The target was a Rieske 2Fe-2S domain-containing protein from Myxococcota.

Target sequence: MTPLASSLGGKCVARVSLAELQEKGMIRVEHPPFDVLVVWTDGEAHAIEDACNHAGASLAEGWLEDKGCVVCPMHGYVFELRTGKLLRPKGLCSDQRTYRAVIEGGEVAVYDDFSLVVK

Starting nanobody, numbered sequentially along its chain: QVQLVESGGGLVQAGGSLRLSCAASGFTISTAIVHWYRQAPGKEREWVAAITVRYGVTHYADSVKGRFTISRDNAKNTVYLQMNSLKPEDTAVYYCNVEMRGPRGRKLEYWGQGTQVTVSS

Folding the sequences together gives this model.
Amino acid sequence: MTPLASSLGGKCVARVSLAELQEKGMIRVEHPPFDVLVVWTDGEAHAIEDACNHAGASLAEGWLEDKGCVVCPMHGYVFELRTGKLLRPKGLCSDQRTYRAVIEGGEVAVYDDFSLVVK
Amino acid sequence: QVQLVESGGGLVQAGGSLRLSCAASGFTISTAIVHWYRQAPGKEREWVAAITVRYGVTHYADSVKGRFTISRDNAKNTVYLQMNSLKPEDTAVYYCNVEMRGPRGRKLEYWGQGTQVTVSS
């Protein structure tokens, strides 16, 4: 299978230890201009934009709920980790951006497959 | 020992005021969302108000907006519910609920025992 033939390549924007991630459940990675939350739940790694789209609070300061969800600590907004979709309350802010999280050896590597490098 | 203890309930005349307290011991609520719920006899428990303790952001049910104020005192590890202009329909057992991050990022949830508020006409 041939990847999309564009100038866009998957840029690795974060790497975290798999063991540390499993121990902590969630790790915020500071990476200007945006921070990424990396999550371990239900035997899977996920990556999602850390700043909640409602009011900018860090999702890393929130908690995980059943069915692969993360809860923002400021207003209790619930996002689905697989899709970034806002589940509660519906329609009040944009879905969170998600990233591809890949287990590579003893690490989870996070890729931004849609980044553009503009010259 | 982990506890949530509500206090400040009692009997009050309609139009009066009460201040409920929810004091936590054995853990800090500084990163929690704290809720008040109430349950009148024969009714389902209903949500009343919430505060995100770290940020001080408050939310209220429509039935109490403008009359109730939720606040926090981080030094005392306590959340308050100031209830003004009380009505007989506010009569209920009021419960404090704490949601916070636990081990591996999973939610921890605590409930208090409840405190009775009775508003007489």
């Amino acid at each position: 299978m041939t990847p999309l033939a564009s100038s866009l390549g998957g840029k690795c924007v974060a790497r975290v230890s798999l063991a540390e991630l499993q121990e902590k459940g969630m790790i915020r990675v500071e990476h200007p201009p945006f921070d990424v939350l990396v999550v371990w739940t239900d035997g899977e790694a996920h990556a999602i934009e850390d700043a909640c789209n409602h009011a900018g609070a860090s999702l890393a300061e929130g908690w995980l709920e059943d069915k692969g969800c993360v809860v923002c600590p400021m207003h209790g907004y619930v996002f689905e980790l697989r899709t970034g979709k806002l589940l509660r309350p519906k329609g009040l802010c944009s879905d969170q951006r998600t990233y591809r999280a890949v287990i590579e050896g003893g690490e989870v590597a996070v890729y931004d497959d849609f980044s553009l490098v503009v010259k | 020992q982990v506890q949530l203890v509500e206090s400040g309930g009692g009997l009050v005349q309609a139009g009066g005021s009460l201040r409920l307290s929810c004091a936590a011991s054995g853990f800090t609520i500084s990163t929690a969302i704290v809720h008040w719920y109430r349950q009148a006899p024969g009714k389902e428990r209903e949500w009343v108000a919430a505060i995100t303790v770290r940020y001080g952001v408050t939310h209220y049910a429509d039935s109490v907006k403008g009359r109730f104020t939720i606040s926090r005192d981080n030094a005392k590890n306590t959340v308050y519910l100031q209830m003004n202009s009380l009505k007989p329909e506010d009569t209920a057992v009021y419960y404090c609920n704490v949601e916070m991050r636990g081990p591996r990022g999973r939610k921890l949830e605590y409930w208090g025992q409840g405190t009775q508020v009775t508003v007489s006409s």

All structures and binding outcomes here were computed; none was measured.

The first variant combined the binder changes I33K, Y55H and R104P, and computed binding went down. I33 had rested on target W63 and Y55 on target A57, P73 and M74, while R104 only grazed the surface. The variant could not be placed reliably, and no single change could be blamed.

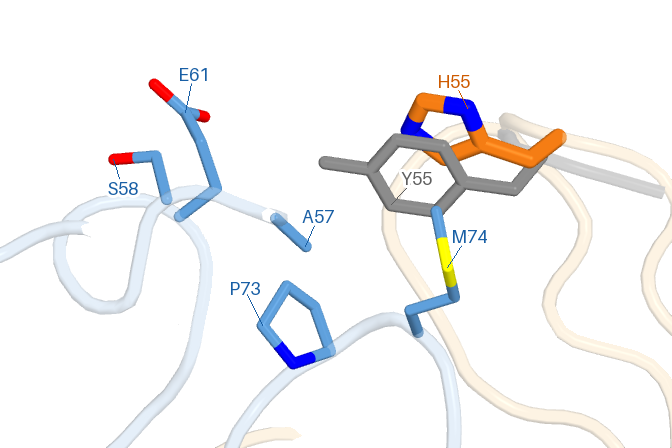
Y55H overlaid on the earlier pose near target A57, E61, P73 and M74, with the old side chain gray, the new one orange and target residues blue. Dashes in these pictures mark polar contacts in a single prediction; the description keeps to bonds found in a majority of the models.

G105A, in CDR3, was favored by the calculation and became the best design so far. The glycine had made a backbone hydrogen bond with target L64. Alanine kept it and added packing against G25, M26 and L64, so its methyl group probably filled a small hydrophobic space. Binder E99 and R101 gained hydrogen bonds to target W63 and G62, respectively, although H59 and R101 lost some packing.

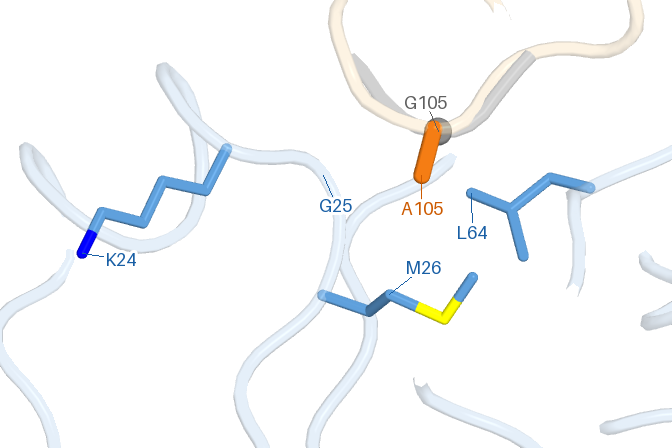
G105A beside target K24, G25, M26 and L64.

With T52A in CDR2, computed binding went up, and this change was also kept. Alanine gave up threonine's hydrogen bond to the target M74 backbone and its contact with H75, but still packed on M74. Meanwhile binder I33 reached target P73, and binder H59 regained H75. The smaller side chain may have let its neighbors settle closer.

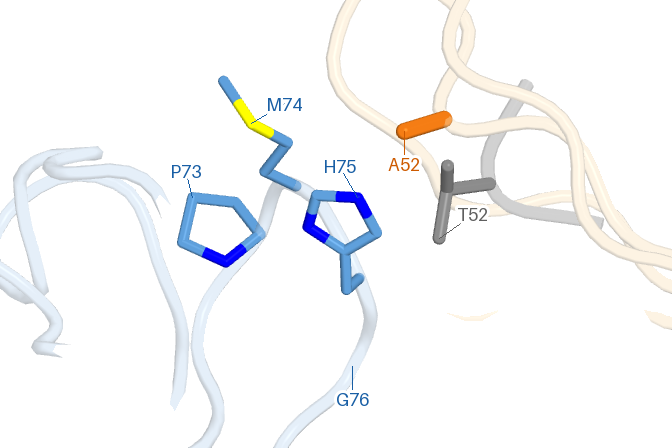
T52A with target P73, M74, H75 and G76.

R106N was predicted to be harmful. This CDR3 arginine had hydrogen-bonded to target T41, packed on L64 and formed a salt bridge with D66. The shorter, neutral asparagine only brushed W63 and L64, and a new hydrogen bond from binder Y55 to target E61 apparently did not compensate.

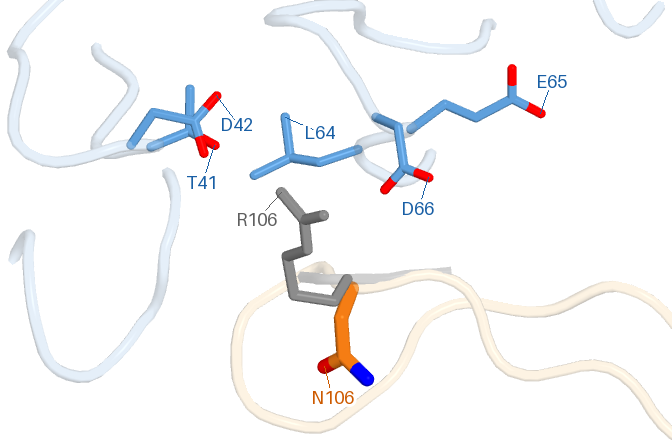
R106N near target T41, L64 and D66.

The calculation disfavored Y55T. The CDR2 tyrosine had covered target P73 and M74, whereas threonine touched only M74, adding a hydrogen bond to its backbone. A broad ring against these nonpolar residues seemed to be worth more than that bond.

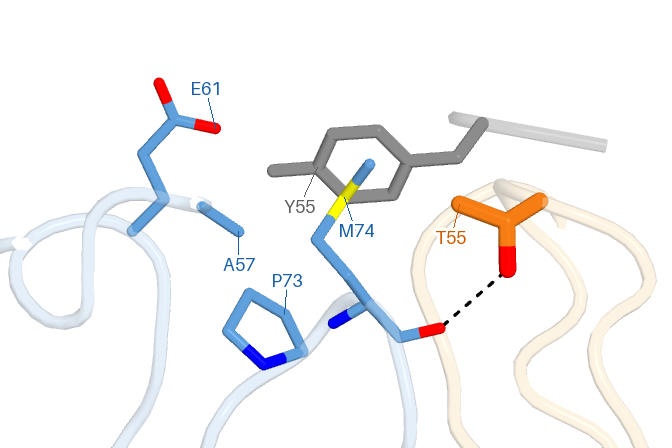
Y55T with target A57, E61, P73 and M74.

When T31R, Y55L and R101Y were made together, computed binding fell sharply. T31 had hardly met the target, but Y55 had packed on P73 and M74, and R101 had lain against W63 while hydrogen-bonding to the backbone of A60 and G62. Tyrosine would struggle to reproduce those arginine bonds, though without a dependable pose the cause remained uncertain.

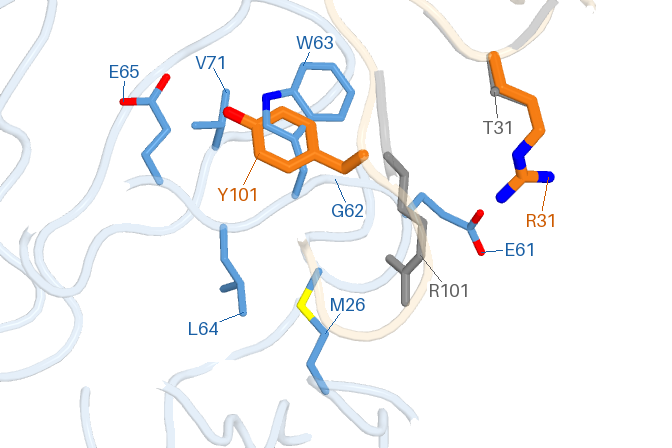
R101Y and T31R overlaid on the earlier pose near target E61, G62, W63 and L64.

A105D was strongly disfavored, and the model found no convincing placement for it. The alanine had sat against target G25, M26 and L64, with backbone hydrogen bonds to K24 and L64. Aspartate probably brought a charge into a snug, largely nonpolar site, where shedding its water would be costly.

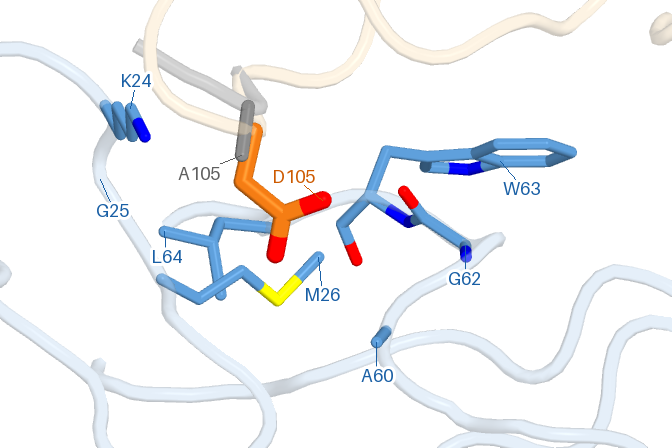
A105D overlaid on the earlier pose beside target G25, M26 and L64.

Computed binding went down with R54Y in CDR2. The arginine had formed a salt bridge with target E61, while the neutral tyrosine found no lasting contact. Losing the charge pair was the likeliest explanation.

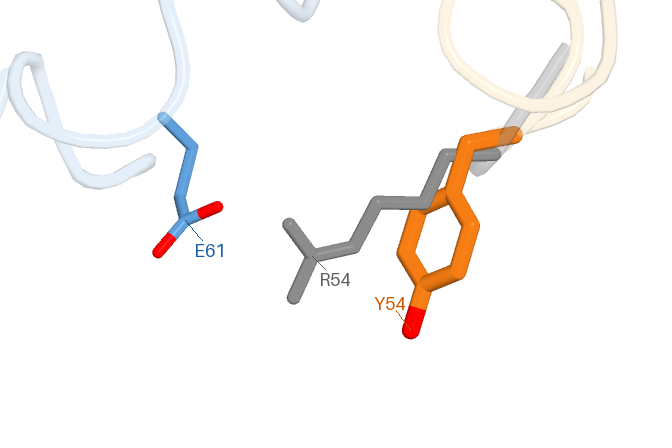
R54Y and target E61.

The next variant carried I33R, H59S and R106H; it was predicted to be helpful and became the best design so far. In CDR1, R33 kept isoleucine's packing on target W63 and P73, extended it to H75 and G76, and hydrogen-bonded to the M74 backbone. S59 lost histidine's contact with H75, and H106 retained packing on L64 but not the bonds to T41 and D66. Arginine's long stem and polar tip at position 33 plausibly outweighed those losses, but the changes were not tested separately.

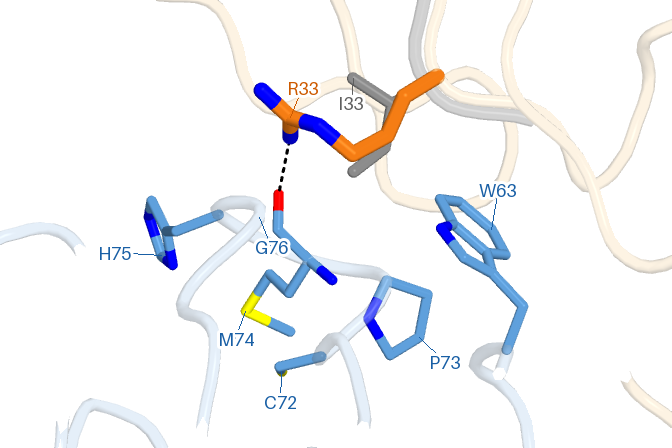
I33R among target W63, P73, M74, H75 and G76.

K107N, in CDR3, was predicted to be very harmful. Asparagine preserved the packing on target W63 and the backbone hydrogen bond with L64, but lost lysine's packing and salt bridge with E65. The positive charge may have mattered especially because binder E99, also negative, lay close to E65.

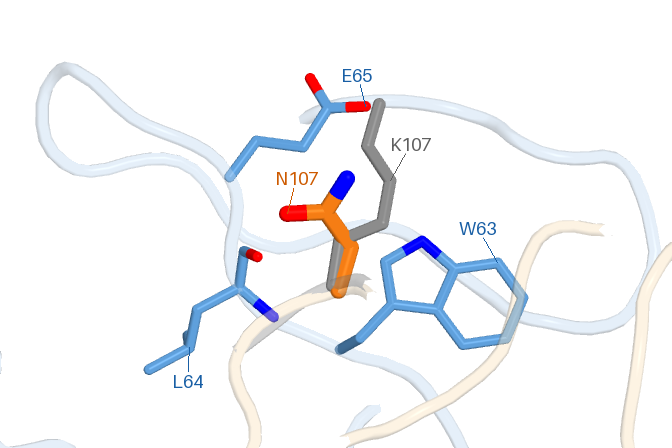
K107N beside target W63, L64 and E65.

R33Y sent computed binding steeply down and left the pose unresolved. The arginine had run along target W63, P73, H75 and G76 and bonded to the M74 backbone. A rigid ring probably could not follow the same path, which supported the idea that R33 had become important.

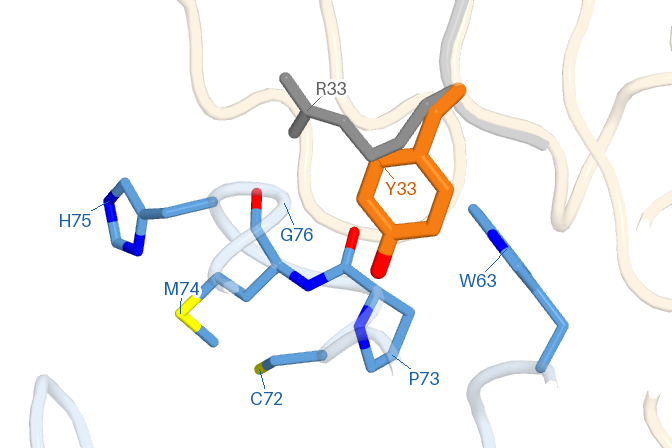
R33Y overlaid on the earlier pose with target W63, P73, M74, H75 and G76.

The calculation strongly disfavored the CDR3 combination E99Y, M100A and R104Y. E99 had packed on target W63, while M100 and R104 were peripheral to the interface. Removing the like charge near target E65 might have been expected to help, but no trustworthy complex emerged, and the earlier contacts did not explain why.

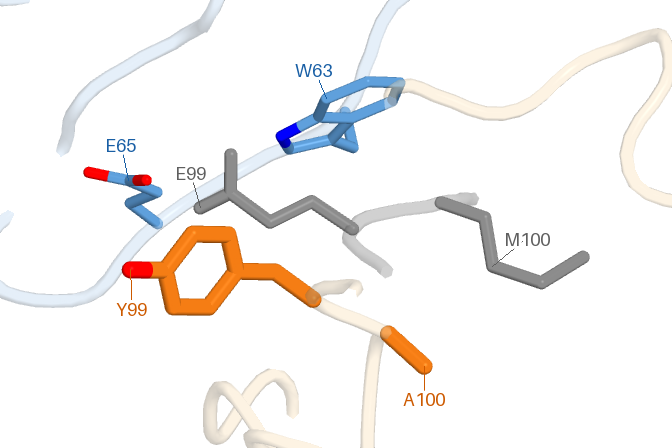
E99Y and M100A overlaid on the earlier pose near target W63 and E65.

Y55W, A105W and H106I together lowered computed binding greatly. W55 added packing on target A57 but lost tyrosine's hydrogen bond to E61, and I106 largely let go of L64. W105 reached much farther than alanine, to L37, V39 and V70, and hydrogen-bonded to the backbone of A60 and G62. Binder R101 lost its own bond to G62, while R33 gained one to the P73 backbone. The large ring at 105 may have crowded the site, although it was never tested alone. More contact did not ensure a better prediction.

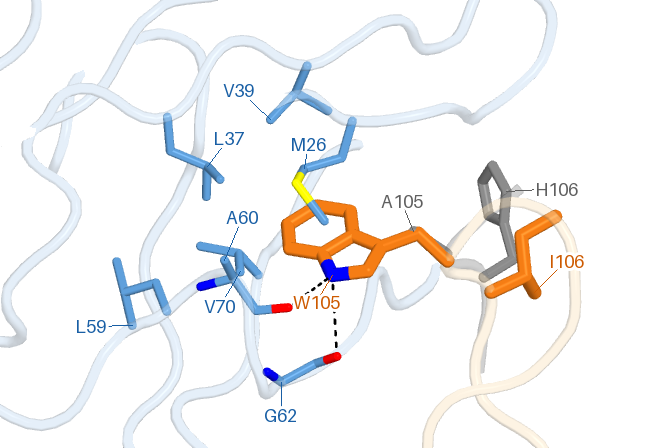
A105W and H106I with target M26, L37, V39, A60, G62 and V70.

R104L was disfavored by the calculation. The CDR3 arginine had only skimmed target Q22 through G25 and L64, whereas leucine packed on E23. A nonpolar side chain was perhaps a poor match for this polar edge.

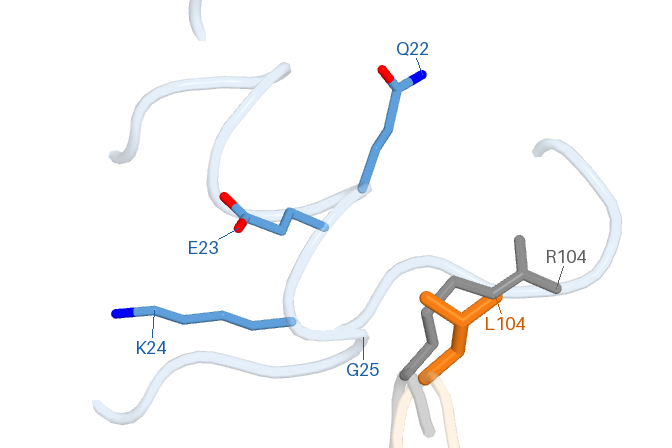
R104L near target Q22, E23, K24 and G25.

A variant with A52V, E99D and R104L was predicted to be severely harmful and had no reliable pose. Valine added bulk where A52 had met target M74, and aspartate shortened the side chain that had packed on W63. Since R104L alone had cost less, one or both of these probably added to the decline.

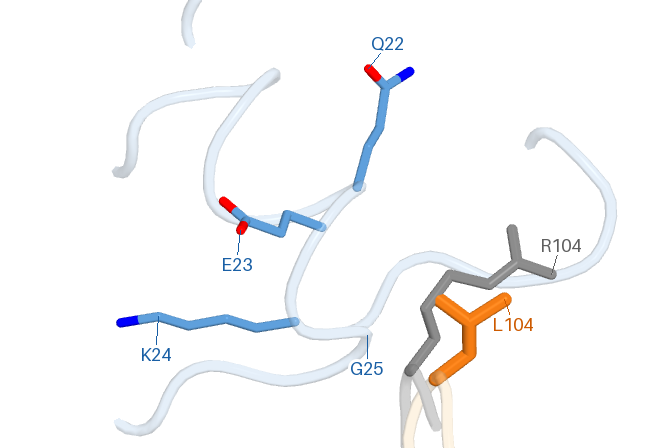
R104L beside target Q22, E23, K24 and G25.

R104S was predicted to be harmless, leaving computed binding about the same, and was not carried forward. Serine replaced arginine's glancing contacts with a hydrogen bond to the target E23 backbone. Taken with the leucine result, this suggested that polarity mattered more here than length or charge.

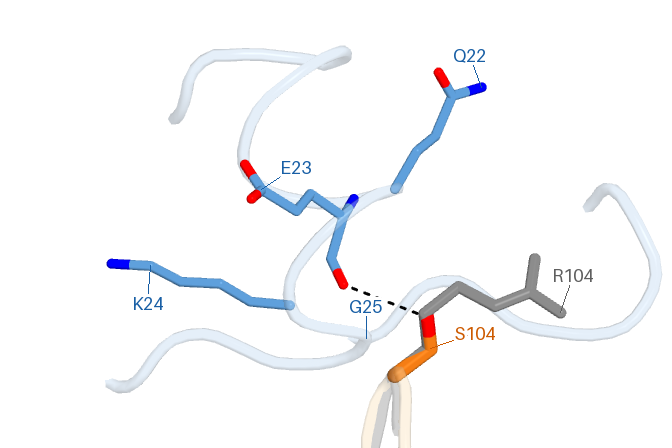
R104S with target Q22, E23, K24 and G25.

The best design overall carried I33R, T52A, H59S, G105A and R106H. Its computed binding was far above that of the start, and its interface was predicted with confidence.

Final sequence: QVQLVESGGGLVQAGGSLRLSCAASGFTISTARVHWYRQAPGKEREWVAAIAVRYGVTSYADSVKGRFTISRDNAKNTVYLQMNSLKPEDTAVYYCNVEMRGPRAHKLEYWGQGTQVTVSS

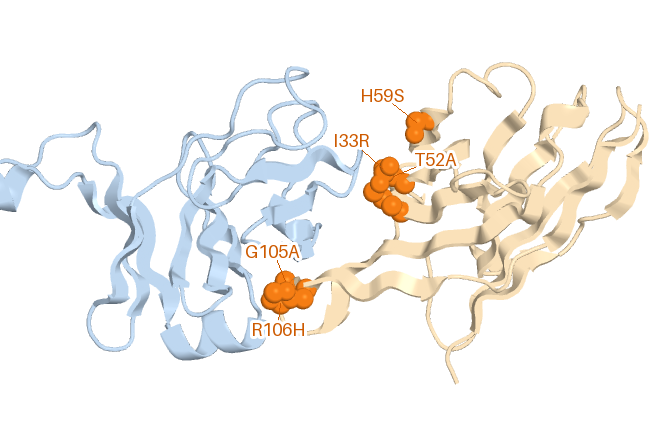
The final complex, with the target pale blue, the binder pale orange and side chains that differ from the start as orange spheres.

The predictions favored a binder that gripped two stretches of this target, A60 through E65 and P73 through G76. Along the first, CDR3 paired its backbone with target L64 through positions 105 and 107. A small nonpolar side chain suited 105, a long positive one at 107 met target E65, and R101 bonded to the target backbone, with E99 packing on W63 and H106 on L64. Along the second, the favored arrangement had a long, flexible arginine at 33 reaching over from W63, a small alanine at 52, tyrosine at 55 over P73 and M74, and V57 against M74 and H75. Arginine was also preferred to tyrosine at 54, although its salt bridge with target E61 was not a steady feature of the final interface.

The calculations argued against aspartate at 105, tyrosine at 33, loss of the charge at 107, a small replacement for the ring at 55, asparagine at 106 and leucine at the polar position 104. Extra bulk at 52 or 105 also looked unfavorable, though that evidence came only from combined changes or, at 52, from the gain on shrinking threonine to alanine.